# Side-chain recognition between a minibinder and a DUF3347 protein

The target was a DUF3347 domain-containing protein from Chitinophagaceae. The site considered here was a largely helical surface, where leucine, methionine and alanine lay among aspartates, asparagines and other polar residues.

Target sequence: MRKYMAIAALAILTSCGGSSENTPAQEAKKDEPLTQTKNSSDFNVKFTDLLNNYYHLKDAFVLSNSDMATSSASLLVTSADGLKLDEVKADSSIVEMAKGYLQTVSSEAKALGQEKDIEAKRKSFQIISDAMYDLVRTVRFDKDVVYHQFCPMAFNDAGAYWLSATADVKNPYFGRKMLTCGEVKDSIDFRGK

Starting sequence of the 90-residue minibinder: MKEKLKELKEMIKGAKTDEQTYAAYAMLNALINEYIELDKEISEEEKGFLRRLAAQAKKQGPKKMLKFTKKITDLLEKEYEKMEERLRAQ

Modelled complex:
Amino acid sequence: MRKYMAIAALAILTSCGGSSENTPAQEAKKDEPLTQTKNSSDFNVKFTDLLNNYYHLKDAFVLSNSDMATSSASLLVTSADGLKLDEVKADSSIVEMAKGYLQTVSSEAKALGQEKDIEAKRKSFQIISDAMYDLVRTVRFDKDVVYHQFCPMAFNDAGAYWLSATADVKNPYFGRKMLTCGEVKDSIDFRGK
Amino acid sequence: MKEKLKELKEMIKGAKTDEQTYAAYAMLNALINEYIELDKEISEEEKGFLRRLAAQAKKQGPKKMLKFTKKITDLLEKEYEKMEERLRAQ
């Protein structure tokens, strides 16, 4: 068993976030014993920049500021388009899965920037959040902890997830209206493990 | 501050060298600080957001830094206009 839990394998079962691709996701059992070496320092710097741009986008929604969300989404697109996943030392099928999630992040961040209504932007943010969750796990990002948080009341009680750099809950779907609505559902921690 | 934002936009448009890009970036940071002082309703979270966004631009290297500087300048202009609209409504 790799030092990471079956959550990485179950991430392939959450294939709905890009599941229509279907290629190696149904062969997910090979992911856990992956002999993937640790990510390079250069990759970690660039992925951290991507992740920080995502967190800035989340924070714009916590502030309920549509213009800040548009600006942060534009920066996220730039970071996503500039991230080269060929530097990830993994099976080509894993690299292709990660490219799919990254493309979803980029395309939905572009769509977010075109929406005028903040609630429509939040729907794109949900899709971005799910793709970012899959991406972080697929590349086995090993520099920092990433918290997966959830509010059951989002989108008329359908519920929605987001990622956070800290365990503190600051809800991006409601902002100040329900700032602490949510809980940490999972933490992603590949550091030294 | 409106005139300084116009000047910054012209600096960004005309920037051809890394030195000119860093000068535009430095002016952006100065204008963010000026805006933070002018906007009496700005929250600590909003101040932090603007500062972190600018810091992220610096990390991109000079070519991408100019692109980020332009986008953040456009945002700052919108936030400044919202502030002015609030003041006119008082």

Nothing was measured experimentally; all structures and binding effects were computational predictions. Each variant was ranked against the best design so far, called the template. The starting design, the first template, could not be placed reliably on the target.

## Hydrophobic positions on binder helices 3 and 4

Trial 1 made Leu50Lys in binder helix 3, where the leucine had no assignable partners. With this substitution in the template, predicted binding was weakened. The variant also lacked a dependable pose, so contacts could not explain the loss.

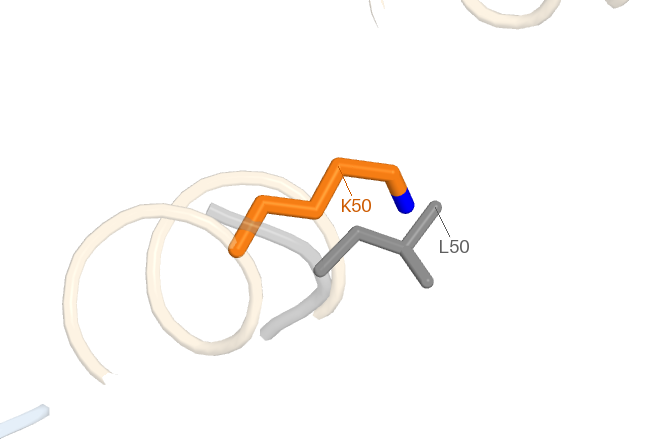
Leu50Lys is shown with the old side chain gray and the new one orange; target residues, blue in close-ups, are too distant to appear. Here and below, any dashes link polar atoms that lie close in one sampled model; a bond that most other predictions lack is treated as absent in the text.

Trial 2 made Leu75His in binder helix 4, another position whose partners were unknown. Its computed effect on binding was unfavorable. The placement remained uncertain, although a polar ring may have been a poor replacement for an aliphatic side chain.

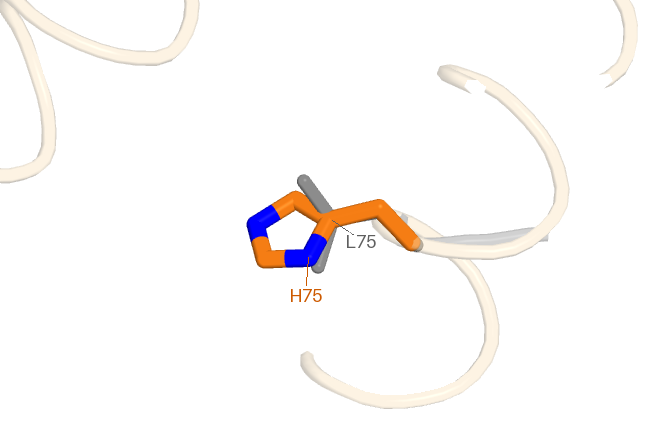
Leu75His, with no target residue near enough to draw.

Trial 3 replaced the same leucine with a nonpolar ring, Leu75Phe. The substitution was predicted to destabilize the complex. No reliable pose emerged, but hydrophobicity alone seemed insufficient at this position.

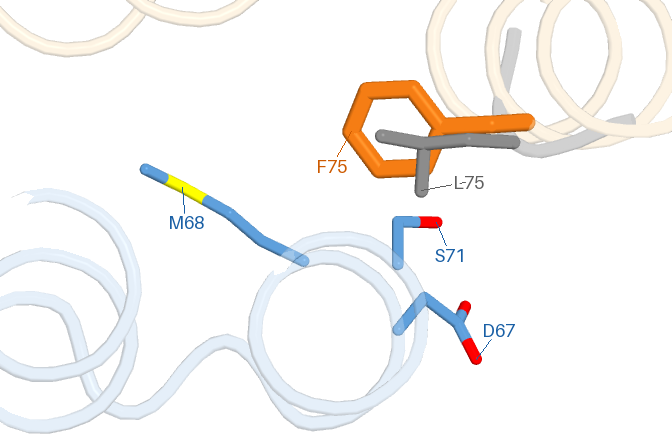
Leu75Phe beside target Asp67, Met68 and Ser71.

Trial 4, Phe68Tyr, added a hydroxyl to a helix 4 ring with no established contacts. With it applied, predicted binding was greatly enhanced, and the variant became the template. The binder now took a defined pose, its Tyr68 hydrogen bonding to target Asp49 and Asn53 and resting against target Leu75. The hydroxyl probably fixed the orientation through directional bonds unavailable to phenylalanine.

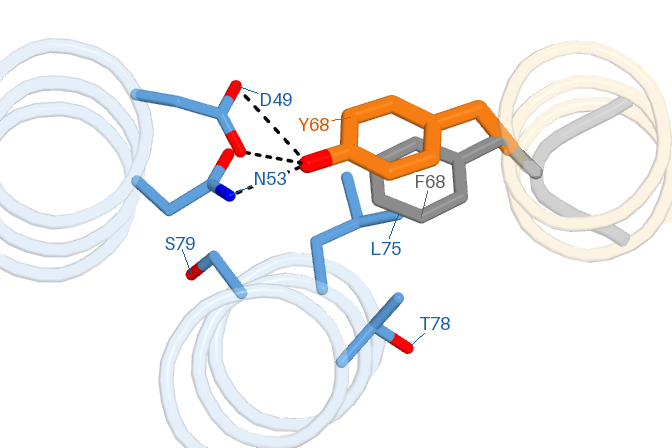
Phe68Tyr among target Asp49, Asn53, Leu75, Thr78 and Ser79.

## The polar ends of the site and the connecting loop

Trial 5 combined Gln56Ile in helix 3 with Glu79Asp in helix 4. The glutamine had hydrogen bonded to target Asn53, His56 and both the side chain and backbone of Asp49. The glutamate had bonded to target Asn65, close to the like charge of Asp67. The variant's modelled hold was far looser than the template's, and its placement became uncertain. Isoleucine's inability to replace the amide's bonds was a plausible cause, but aspartate's shorter reach may also have contributed.

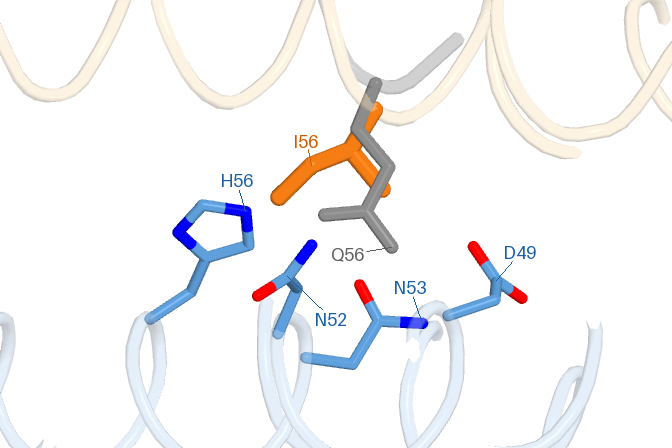
Gln56Ile near target Asp49, Asn52, Asn53 and His56.

Trial 6 made Gly61Glu in the loop between helices 3 and 4, where glycine had no persistent target contact. Recognition was predicted to improve, and the substitution was carried forward. The glutamate found no steady partner either, but binder Glu45 now met target Leu63, and binder Tyr68 reached target Thr78. A less flexible loop may have settled the flanking helices.

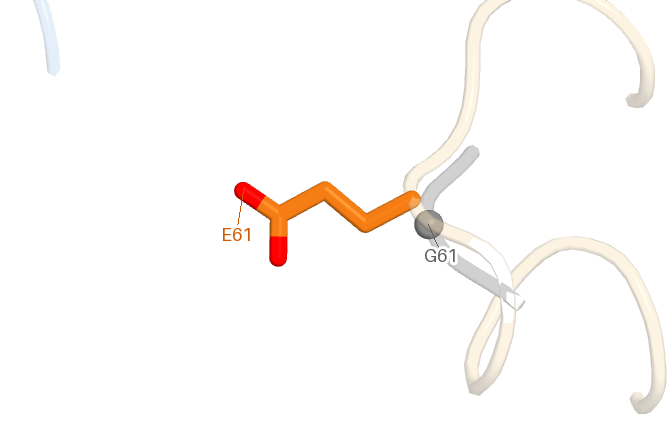
Gly61Glu, with no target residue within drawing distance.

## The surface around target Leu63 and Met68

Trial 7 introduced Leu75Phe into this template, where the leucine lay against target Asp67, Met68 and Ser71. Predicted binding was greatly weakened. The ring kept those neighbors, while binder Arg52 and Lys67 gained contact with target His56 and Thr78, respectively. However, binder Glu46 lost target Leu63, and binder Phe49 lost target Asp59. The extra bulk probably shifted how the helices sat.

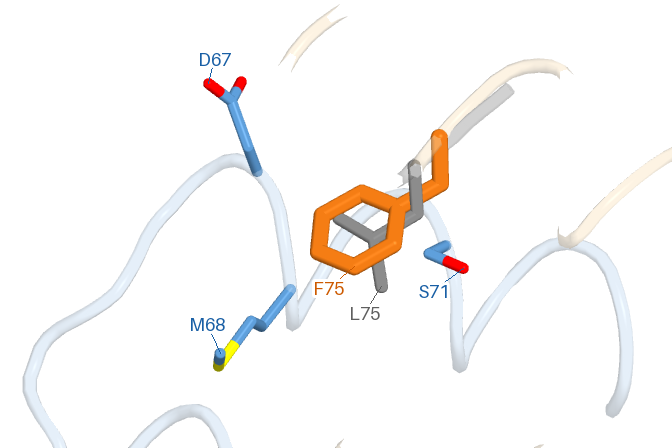
Leu75Phe against target Asp67, Met68 and Ser71.

Trial 8 made Glu45Pro in helix 3, where the glutamate leaned on target Leu63. The computed effect was strongly unfavorable. Proline only grazed that leucine, and its constrained backbone may also have disturbed the helix.

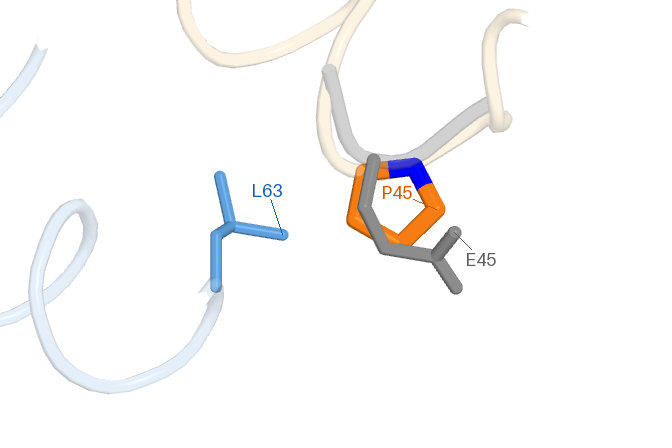
Glu45Pro next to target Leu63.

Trial 9 paired Glu46Arg in helix 3 with Lys78Arg in helix 4. The glutamate had packed against target Leu63 and Met68, whereas the lysine only brushed target Asp67. The pair was predicted to destabilize the complex severely, and no trustworthy pose remained. Reversing a charge at a packed position seemed the likelier cause, though neither substitution was tested alone.

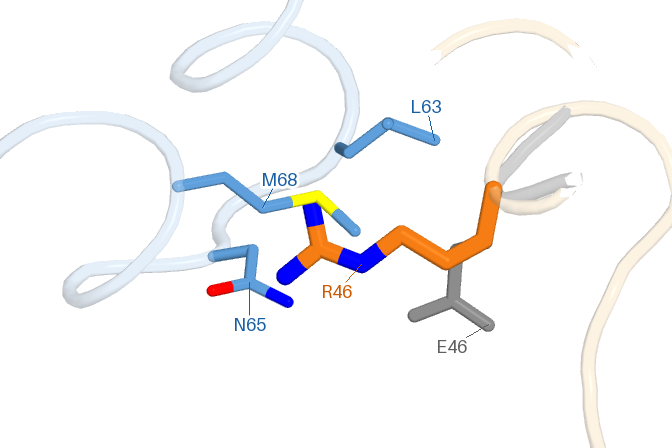
Glu46Arg near target Leu63, Asn65 and Met68.

Trial 10, Phe49Trp, enlarged a helix 3 ring that covered target His56, Asp59, Ala60, Leu63 and Met68. With it applied, expected binding was reduced. Tryptophan retained those partners and hydrogen bonded to the backbone of target His56. Binder Leu53 gained target Leu75, while binder Glu45 lost target Leu63. The added bond apparently did not repay the cost of accommodating a larger ring.

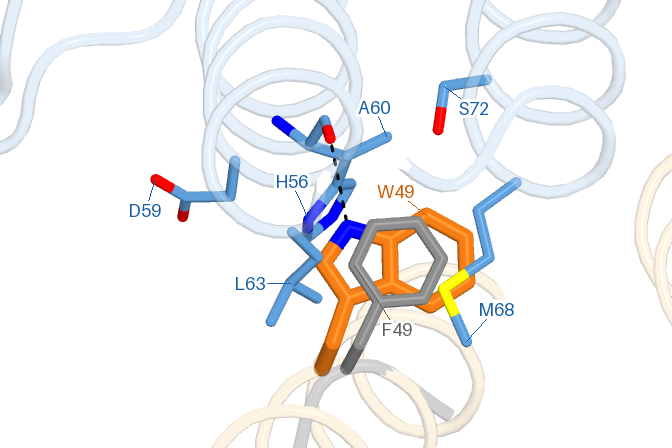
Phe49Trp among target His56, Asp59, Ala60, Leu63, Met68 and Ser72.

Trial 11 combined Glu46Pro and Leu50Tyr in helix 3. The glutamate had rested on target Leu63 and Met68, and the leucine had scarcely reached that methionine. Against the template, the predicted hold was far looser. The binder could no longer be placed reliably. Proline may have distorted the helix, or tyrosine may have crowded its surroundings.

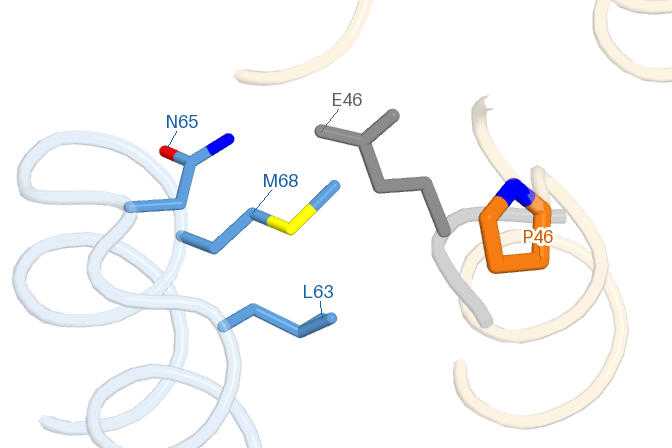
Glu46Pro beside target Leu63, Asn65 and Met68.

Trial 12, Glu45Met, replaced the binder glutamate adjoining target Leu63. Recognition was predicted to continue essentially unaltered, and the template was retained. Methionine touched target Val62 as well as Leu63. Considered alongside proline, this suggested that a long, helix-compatible side chain mattered more here than charge.

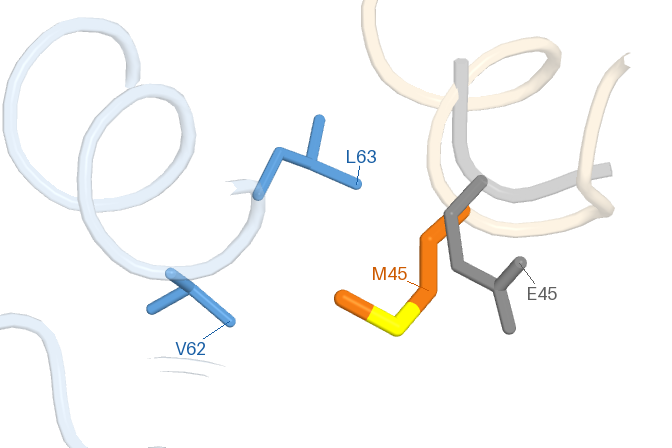
Glu45Met with target Val62 and Leu63.

Trial 13, Phe49Asp, replaced the binder ring spanning target His56, Asp59, Ala60, Leu63 and Met68. When it was introduced, modelled binding was greatly weakened, and the pose became indeterminate. A short carboxylate probably left the nonpolar patch uncovered and may have repelled target Asp59.

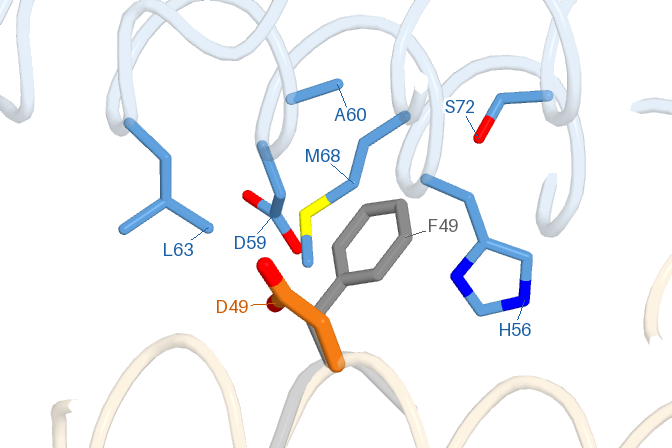
Phe49Asp near target His56, Asp59, Ala60, Leu63, Met68 and Ser72.

## The face of binder helix 4

Trial 14 combined Lys64Thr and Lys71Ile. Binder Lys64 had formed a salt bridge with target Asp49, while binder Lys71 had hydrogen bonded to target Ser74 and lain across target Ser74 and Leu75. The computed effect was favorable, and both substitutions entered the template.

The threonine had no lasting target contact, while the isoleucine packed against target Ser71, Ser74 and Leu75. Binder Lys67 gained target Thr78, and binder Glu45 slipped away from target Leu63. Better nonpolar packing may have outweighed the lost polar bonds, but neither substitution could be credited separately.

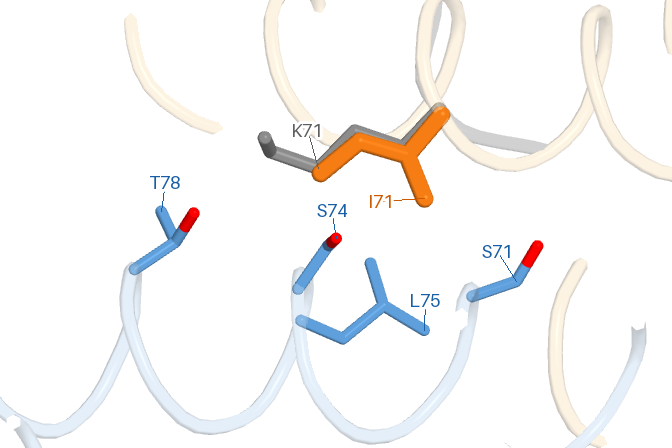
Lys71Ile among target Ser71, Ser74, Leu75 and Thr78.

Trial 15, Leu75Arg, changed the binder leucine seated on target Asp67, Met68 and Ser71. The predicted outcome was a much less stable complex. Arginine kept those neighbors but formed no salt bridge with the aspartate. Binder Glu46 traded its packing on target Leu63 and Met68 for a hydrogen bond to target Asn65. Binder Phe49 lost target Asp59, although binder Glu45 regained target Leu63. Like histidine and phenylalanine, arginine seemed ill matched to a space suited to leucine.

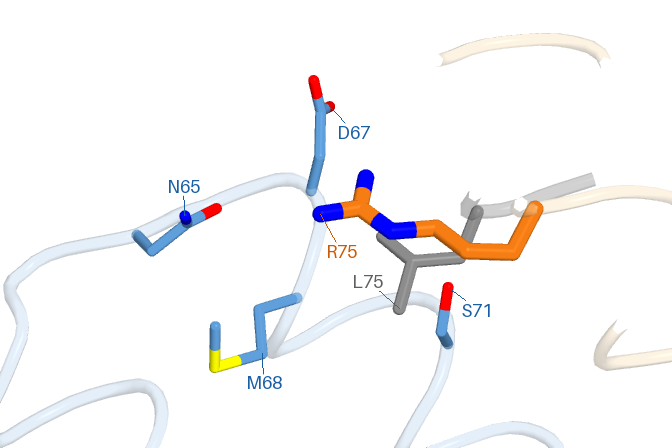
Leu75Arg beside target Asn65, Asp67, Met68 and Ser71.

## The central patch and its acidic rim

Trial 16 joined Glu45Ser with Phe49Trp in helix 3. The glutamate had only skimmed target Leu63, while the phenylalanine covered target His56, Asp59, Ala60, Leu63 and Met68. With both applied, predicted binding was sharply reduced, and the binder adopted a different pose. Serine met target Tyr133, His148 and Asp186, hydrogen bonding to the histidine. Tryptophan met target Asp134, Arg137 and Thr138, bonding to the threonine. These contacts probably reflected a spoiled fit at the original site.

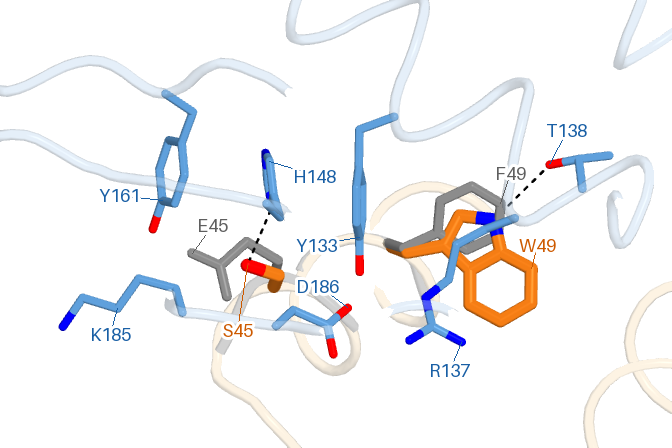
Phe49Trp and Glu45Ser with target residues including Tyr133, Arg137, Thr138, His148 and Asp186.

Trial 17 shrank two helix 3 side chains through Phe49Leu and Leu53Ala. The phenylalanine had occupied the patch just described, and binder Leu53 had contacted target His56 and Leu75. The variant's computed hold was looser. The new leucine kept the ring's partners, but alanine hardly reached its own. Binder Gln56 lost its bonds to target Asn53 and the Asp49 backbone. Binder Glu46 left target Leu63 and bonded to Asn65, as binder Glu45 settled onto that leucine. Reduced packing at either substituted position may have unsettled the neighboring polar bonds.

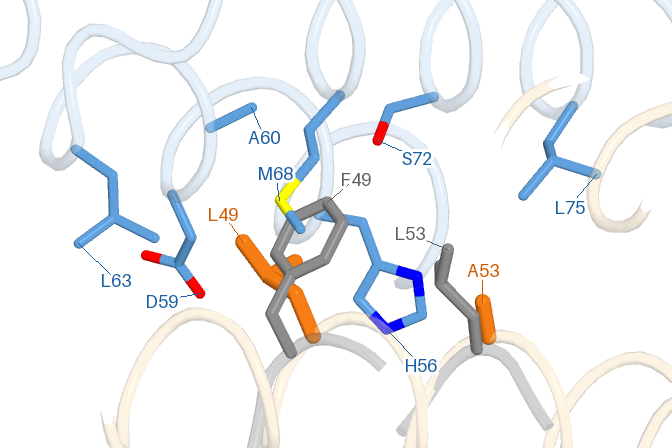
Phe49Leu and Leu53Ala near target His56, Asp59, Ala60, Leu63, Met68 and Leu75.

Trial 18 made Lys78Ser in helix 4, where the lysine lay against target Asp67. Recognition was expected to remain about the same, and the template stood. Serine hydrogen bonded to that aspartate, perhaps offsetting the lost packing.

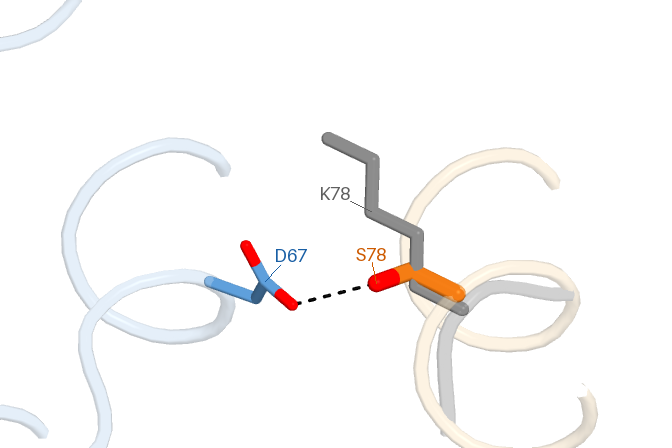
Lys78Ser next to target Asp67.

## The interface as a whole

The best design came from trial 14 and carried Gly61Glu, Lys64Thr, Phe68Tyr and Lys71Ile. It ranked far above the start in predicted binding, with a confidently modelled interface.

Final sequence: MKEKLKELKEMIKGAKTDEQTYAAYAMLNALINEYIELDKEISEEEKGFLRRLAAQAKKQEPKTMLKYTKIITDLLEKEYEKMEERLRAQ

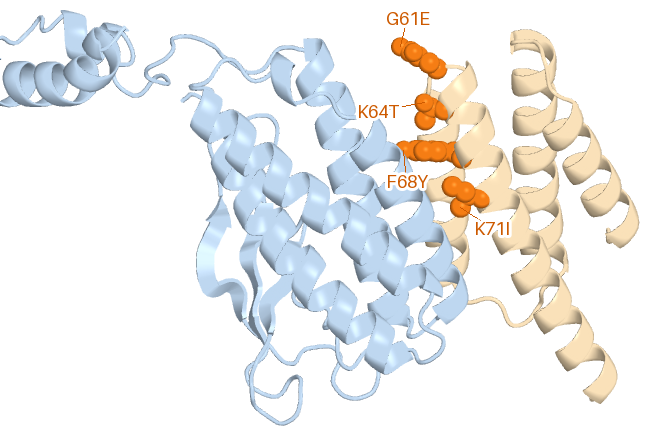
The final complex, with the target pale blue, the binder pale orange and side chains differing from the start as orange spheres.

The predictions favored two binder helices presenting a closely fitted nonpolar center between polar anchors. The clearest preference was for tyrosine at binder position 68, bonding to target Asp49 and Asn53 alongside binder Gln56. In the center, they favored phenylalanine at binder position 49 and leucine at 75, both touching target Met68. Support for binder Glu46, Leu53, Gln56, Ile71 and Glu79 came only from paired substitutions. Salt bridges from binder Arg52 to target Asp59 and from binder Lys82 to target Asp67 completed the rim but were not tested.

Glutamate was preferred to glycine at binder loop position 61, while binder positions 45 and 78 tolerated methionine and serine, respectively. The predictions disfavored proline in helix 3, a larger ring or an acid at binder position 49, and aromatic or positively charged side chains at 75, even where those substitutions added contacts.